# Designing a minibinder for a Robertkochia sediminum helical bundle

The target is a four-helix bundle protein from Robertkochia sediminum, possibly one domain of the full protein. Its binding site is mostly helical and mixes nonpolar side chains with acidic and basic ones. All structures and binding outcomes here are computed predictions, and none comes from an assay.

Target sequence: MYHTDLEVWKRSMTLVEKVYALTKMMNAQERYDFGSQINRAVVSIPSNIAEGAGRRSNKEFLRYLDISSGSLSELETQLMILDRLGLQKLAPDIQEDIVTIRAMIHGLKRSIALRSKH

Starting binder, 94 residues: MTEEEKEELEEARALIKSFIMMGGGSEKEVSEEEKKEVEEKSDALFEKVEKGEISAVEFVKEILKLTSENFENPMILVKALAMVYGVELKEVLQ

The predicted pose of the binder on its target:
């Protein structure tokens, strides 16, 4: 299976677009303080999904999906920091993407684990 | 509990806490006190599922009820939980 066929990868690519639209609106200081790190974290999500899907072993795929989950949590925290500082509200549609992608990563990991037991 | 059931419960816990702390898909302000109260009620439901006192479907239904009372968009969470547990959305909406 090629990674572009995965629904979680497609949803993560959409999240990248939404987050970049948010960070593009930042002034220079905010971009320096927050935007670069936020963009790096959000890009890492689909990047690690793709990396794992390209590996030959299910065990490696599971490991990369764990890395994507970590990047998702990092992004969540960074966006919550912006909200708590009053700099940018965490929009409901981004909240939805974060929750949905987390559940999709779990579902993919479960699917891979079931294949390995047979 | 099986290892699969333990993993499902751990992921459900993470999803619920993430959803609550981000504000429950709400445009309205949700206070930190409200978030903490909902989190505590969800923890009580986790104990019931962990002990086998309620099913996964019953658990998701109770979470829908709890989050509908407190947040503007509980369906975000309920859909995600249905994915984790592998249950049909129509079963939890009955």
């Amino acid at each position: 299976m090629y990674h572009t066929d995965l629904e979680v990868w497609k949803r993560s690519m959409t999240l990248v677009e939404k987050v970049y639209a948010l960070t593009k609106m930042m002034n220079a200081q905010e971009r320096y303080d927050f935007g670069s790190q936020i963009n790096r974290a959000v890009v890492s999500i689909p990047s690690n999904i793709a990396e794992g899907a390209g590996r030959r072993s299910n065990k490696e795929f599971l490991r990369y999906l764990d890395i994507s989950s970590g990047s998702l949590s990092e992004l969540e925290t960074q966006l919550m920091i912006l909200d708590r500082l009053g700099l940018q509200k965490l929009a409901p549609d981004i909240q939805e993407d974060i929750v949905t992608i987390r559940a999709m990563i779990h579902g993919l990991k479960r699917s891979i684990a079931l294949r390995s037991k047979h | 509990m099986t290892e699969e059931e333990k993993e499902e419960l751990e992921e459900a816990r993470a999803l619920i806490k993430s959803f609550i702390m981000m504000g429950g898909g709400s445009e309205k302000e949700v206070s930190e006190e409200e978030k903490k109260e909902v989190e505590e009620k969800s923890d009580a439901l986790f104990e019931k599922v962990e002990k086998g006192e309620i099913s996964a479907v019953e658990f998701v239904k109770e979470i829908l009820k709890l989050t509908s009372e407190n947040f503007e968009n509980p369906m975000i969470l309920v859909k995600a939980l249905a994915m984790v547990y592998g249950v049909e959305l129509k079963e939890v909406l009955q």

Each candidate is made from the best design so far and compared with it. Replacements always refer to the binder.

## The loop after the first helix

Does E27A hold the target more tightly?

Prediction: Seemingly not; its grip loosens greatly. The binder's loop glutamate rests against target P92, whereas alanine only grazes target K89. Losing that support may matter, although binder E11 gains contact with target R102.

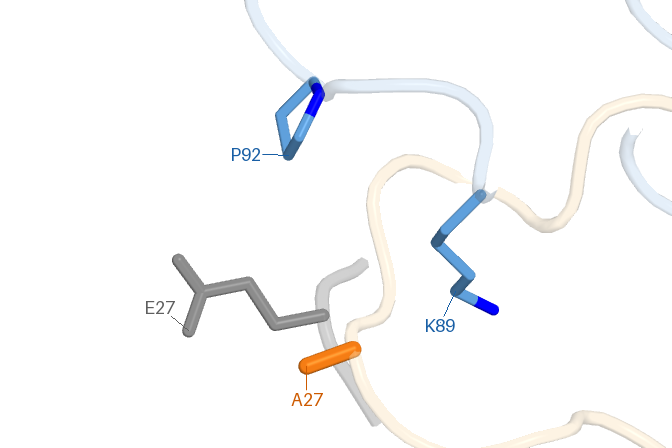
E27A beside target K89 and P92, with the old side chain gray, the new one orange and target residues blue. Throughout, dashed lines are the polar contacts of just the one model drawn; the description keeps to bonds found in a majority of the models.

Which binds more strongly, G25A or the best design so far?

Prediction: The best design so far, by a wide margin. Alanine keeps the loop's backbone hydrogen bond to target Q95 and adds contact with target P92, but binder M22 loses target I98. The loop may need glycine's small size or backbone freedom.

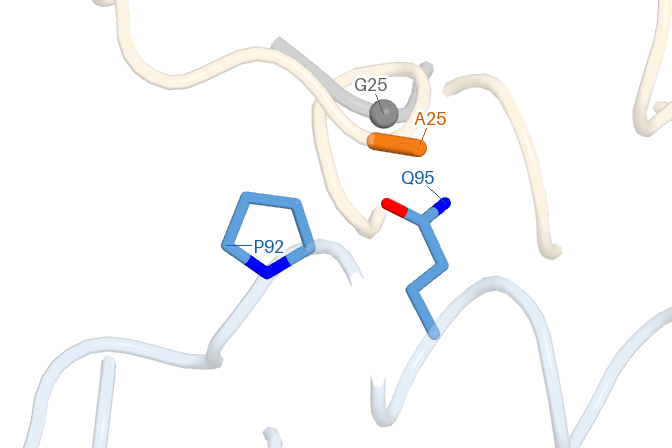
G25A with target P92 and Q95.

## The nonpolar middle and its rim

Does F19I + E27S undermine what the binder already does?

Prediction: Yes, severely. In the starting design, F19 on the first helix meets target V99 and E27 meets target P92. The candidate cannot be placed reliably, so its contacts are unknown and neither replacement can be singled out.

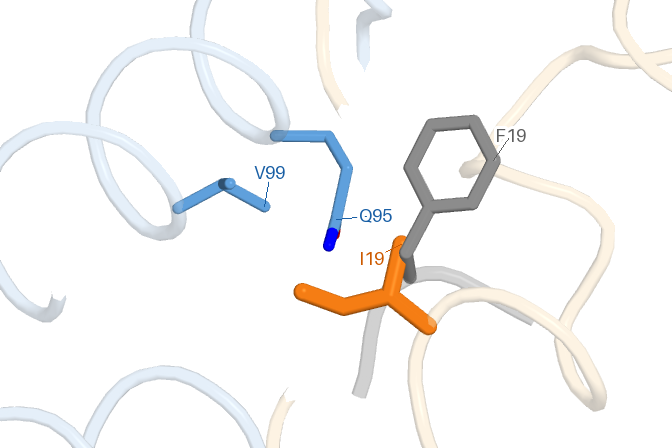
F19I near target Q95 and V99.

What would you expect from L15K + A80Y?

Prediction: Expect much weaker binding, with no dependable bound arrangement. L15, on the first helix, lies against target V99, R102 and A103, while A80, on the fourth, skims target V99 and A103. A charge or a bulky ring could each disturb this largely nonpolar patch.

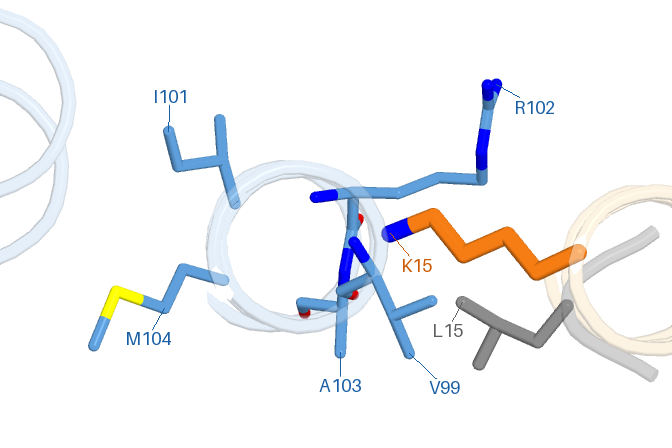
L15K laid onto the earlier design's pose, with target V99, R102 and A103.

If we swap in M21Q, does the binder hold on differently?

Prediction: Yes, it holds on better. Methionine on the first helix only brushes target M80 and R84. Glutamine settles against M80 and hydrogen-bonds to R84, so its amide seems to suit this partly polar rim, even though binder K35 now sits near the like-charged R84. M21Q is carried forward.

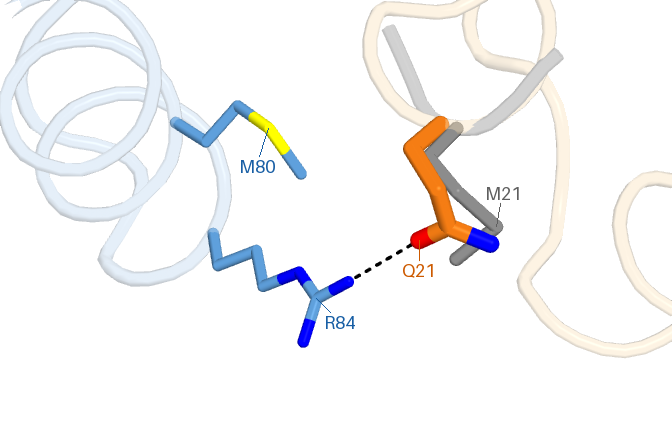
M21Q with target M80 and R84.

Does I76K hold the target more tightly?

Prediction: Seemingly not; its grip loosens sharply. Isoleucine on the fourth helix leans against target E96 and V99. Lysine might in principle pair with E96, but no reliable placement emerges, suggesting that nonpolar packing matters more here.

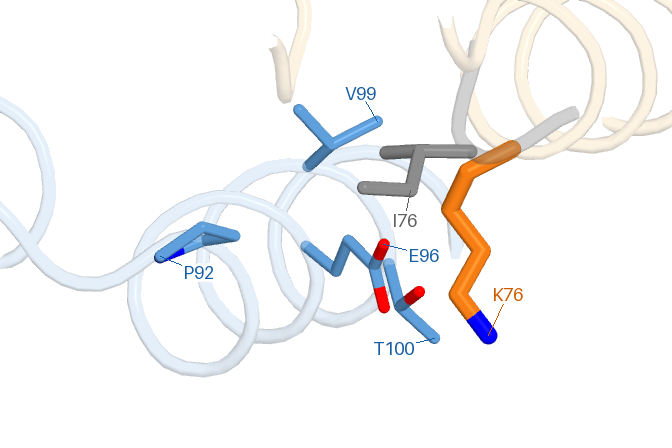
I76K with target P92, E96, V99 and T100.

Which binds more strongly, F19V + G24A or the best design so far?

Prediction: The best design so far, by far. Valine still reaches target V99, and the loop alanine presses on target Q95, which glycine only skims. However, the binder loses its L15 contact with target A103, its E27 contact with target P92 and its E32 salt bridge to target R84. Either replacement could be shifting the fit.

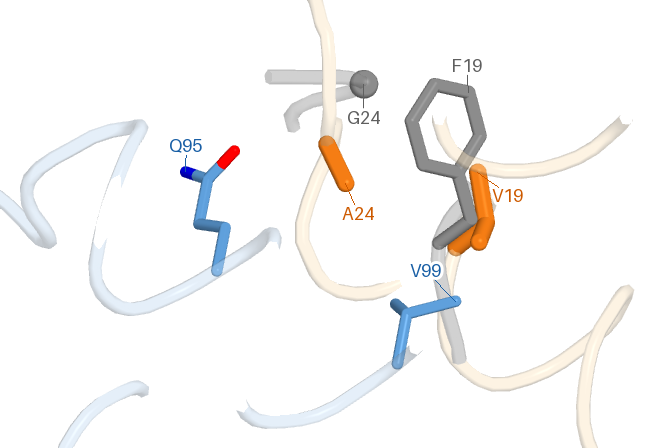
F19V + G24A with target Q95 and V99.

Does M22A + G25A undermine the existing interface?

Prediction: Yes, badly. M22, at the end of the first helix, nestles among target E76, M80, L90, Q95 and I98. Alanine reaches only Q95 and loses the backbone hydrogen bond to it, while A25 again meets target P92. Emptying this pocket is probably costly, but G25A is already unfavorable alone.

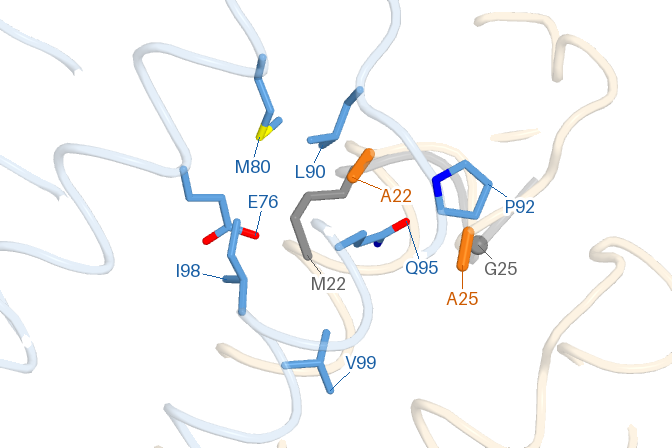
M22A + G25A among target E76, M80, L90, P92, Q95 and I98.

## Along the first helix and beyond

What would you expect from E4W + G23H?

Prediction: Expect far weaker binding. Near the binder's N-terminus, tryptophan trades a salt bridge with target R110 for packing against target H106, K109 and R110. The loop histidine merely grazes target D83 and Q95. Binder L15, F19 and E32 each lose a contact, so the added bulk may unsettle the wider interface.

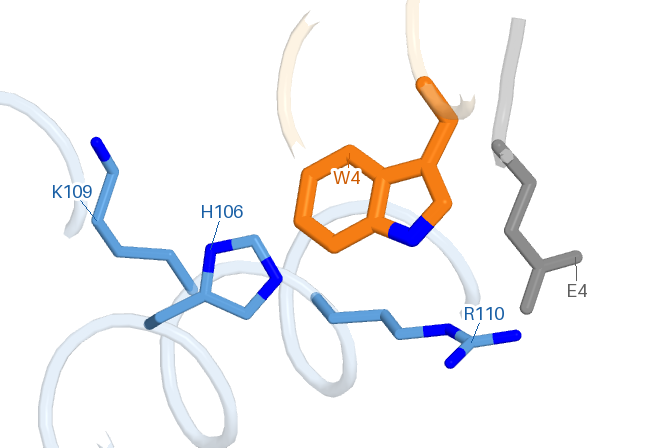
E4W with target H106, K109 and R110.

If we swap in L15V + E29D, does the hold change?

Prediction: Yes, it loses some hold. Valine keeps target R102 but falls short of target V99 and A103. In the loop, E29 sits near the like-charged target D83, whereas aspartate forms a salt bridge with target K89. The lost nonpolar packing plausibly outweighs that gain.

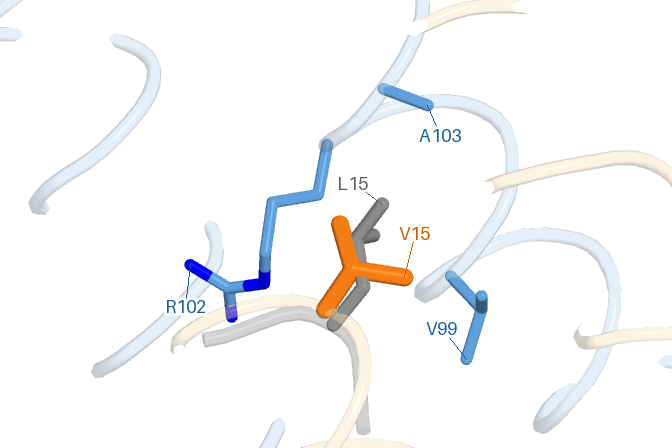
L15V with target V99, R102 and A103.

Does E11T + G25A hold the target more tightly?

Prediction: Seemingly not; its grip is much looser. Threonine keeps the first helix against target H106 and adds a hydrogen bond, while A25 again touches target P92. Binder E7 gains a salt bridge to target K109, but binder E8 loses its bridge to target R110, and binder L15 and F19 lose contacts. G25A could account for the decline, leaving threonine's effect unknown.

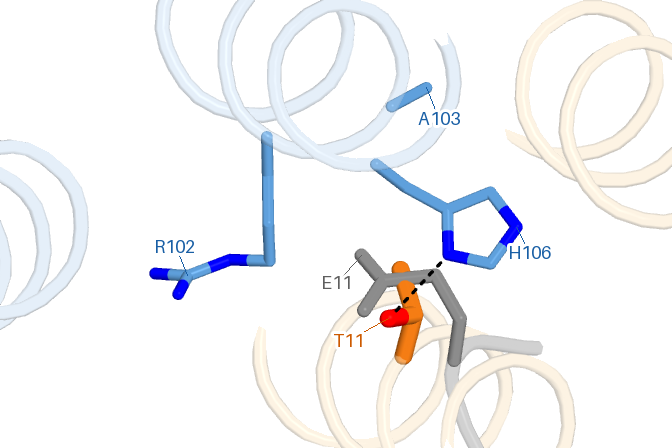
E11T with target R102, A103 and H106.

Which binds more strongly, I16T + E34K or the best design so far?

Prediction: The candidate appears stronger. These positions, on the first and second helices, have no lasting contact with the target before or after, and binder F19 even loses target V99. The contacts do not explain the gain. Both replacements are carried forward alongside M21Q.

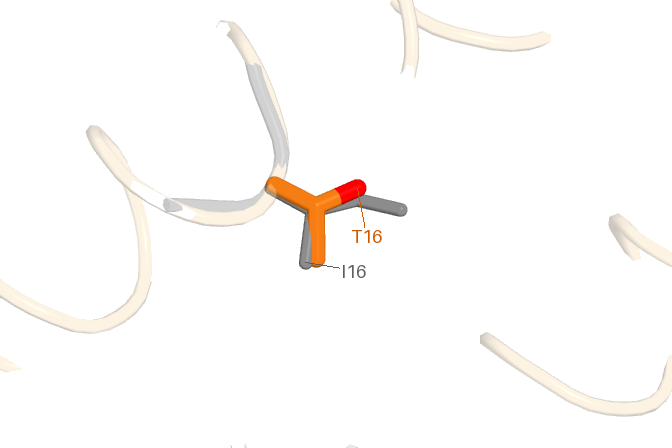
I16T, with no target residue close enough to be drawn.

## The loop and neighboring helices

Does E27A undermine the best design so far, which now includes M21Q + I16T + E34K?

Prediction: No, it keeps pace. Here the glutamate touches target P92 and makes a backbone hydrogen bond to target K89, while alanine only brushes both. The same replacement is very costly in the starting design, so its effect seems to depend on the rest of the binder. E27 stays.

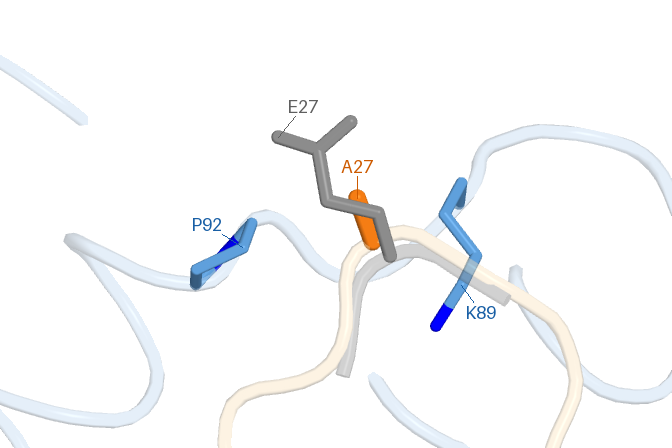
E27A with target K89 and P92.

What would you expect from L15I + E27F?

Prediction: Expect roughly unchanged binding. Isoleucine loses target V99 but keeps target R102 and A103. Phenylalanine preserves the backbone bond to target K89 and lies against target A91 and P92. Both may be tolerated, or their effects may cancel. Neither is kept.

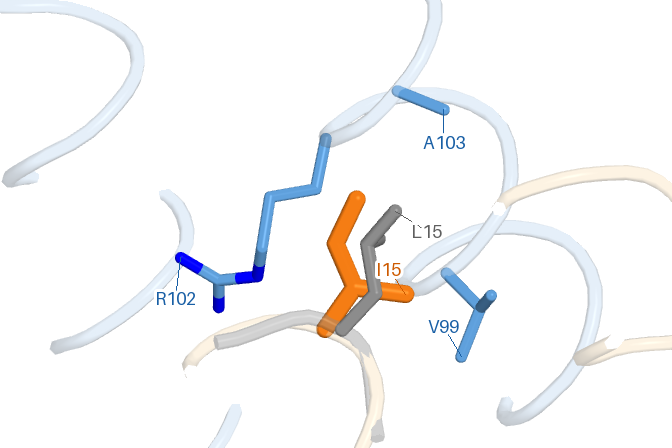
L15I with target V99, R102 and A103.

If we swap in S18H + A80V, does the binder hold on differently?

Prediction: Yes, it holds far less well and sits in a different place. S18, on the first helix, originally hydrogen-bonds to target E76, and A80 skims target V99 and A103. Histidine instead bonds to target S47 and E51, while valine meets target V16, E17 and Y20. One or both larger side chains may not fit the original site.

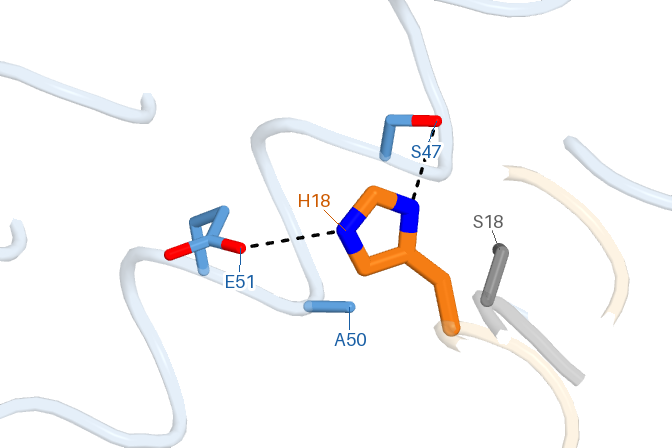
S18H with target S47, A50 and E51, with the old binder laid onto the new pose.

Does E29R + F46L hold the target more tightly?

Prediction: Seemingly yes. In the best design so far, E29 has no stable target contact. Arginine forms a salt bridge with target D83, hydrogen-bonds to its backbone and lies along target K89, to which binder S26 gains a backbone hydrogen bond. Position 46, on the second helix, stays out of contact. Arginine is the likelier contributor, though it is not tested alone. Both replacements are kept.

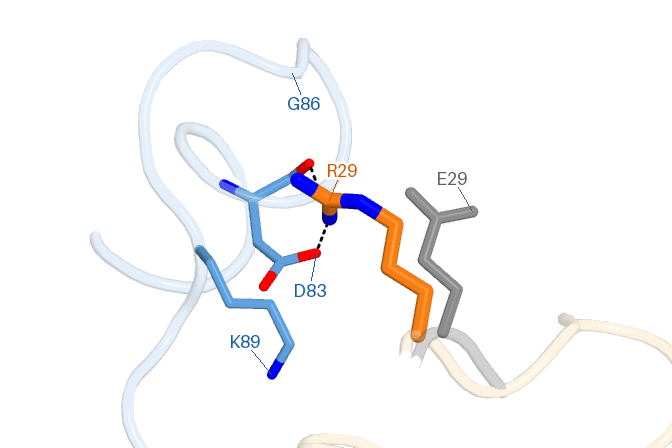
E29R with target D83, G86 and K89.

## The whole interface

The best design overall carries I16T + M21Q + E29R + E34K + F46L. It is predicted to bind far better than the starting design, and its interface is modelled with confidence.

Final sequence: MTEEEKEELEEARALTKSFIQMGGGSEKRVSEEKKKEVEEKSDALLEKVEKGEISAVEFVKEILKLTSENFENPMILVKALAMVYGVELKEVLQ

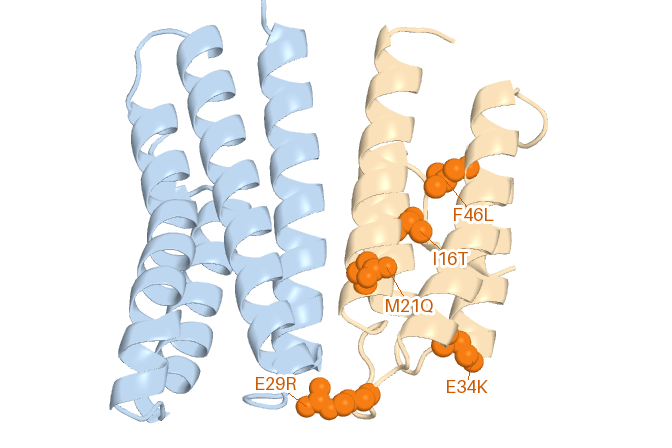
The final complex, with the target pale blue, the binder pale orange and side chains that differ from the start as orange spheres.

What does this target want from a binder?

The predictions favor a nonpolar center. Binder M22 fills the pocket around target M80, L90 and I98, while binder L15 and I76 cover target V99 and its neighbors. Binder M83 and V84 extend this packing over target A103.

At the rim, they favor matched polar partners: binder S18 for target E76, binder Q21 and E32 for target R84, binder E8 for target R110, and probably binder R29 for target D83. The loop does best with glycine at 25, its backbone bonded to target Q95, while position 27 appears tolerant only in the later design.

The predictions argue most directly against lysine at binder position 76 and alanine at 25. Paired replacements also suggest avoiding shorter side chains at 15, 19 and 22, a charge at 15, and added bulk at 4, 18, 23, 24 and 80, although none of these effects is isolated.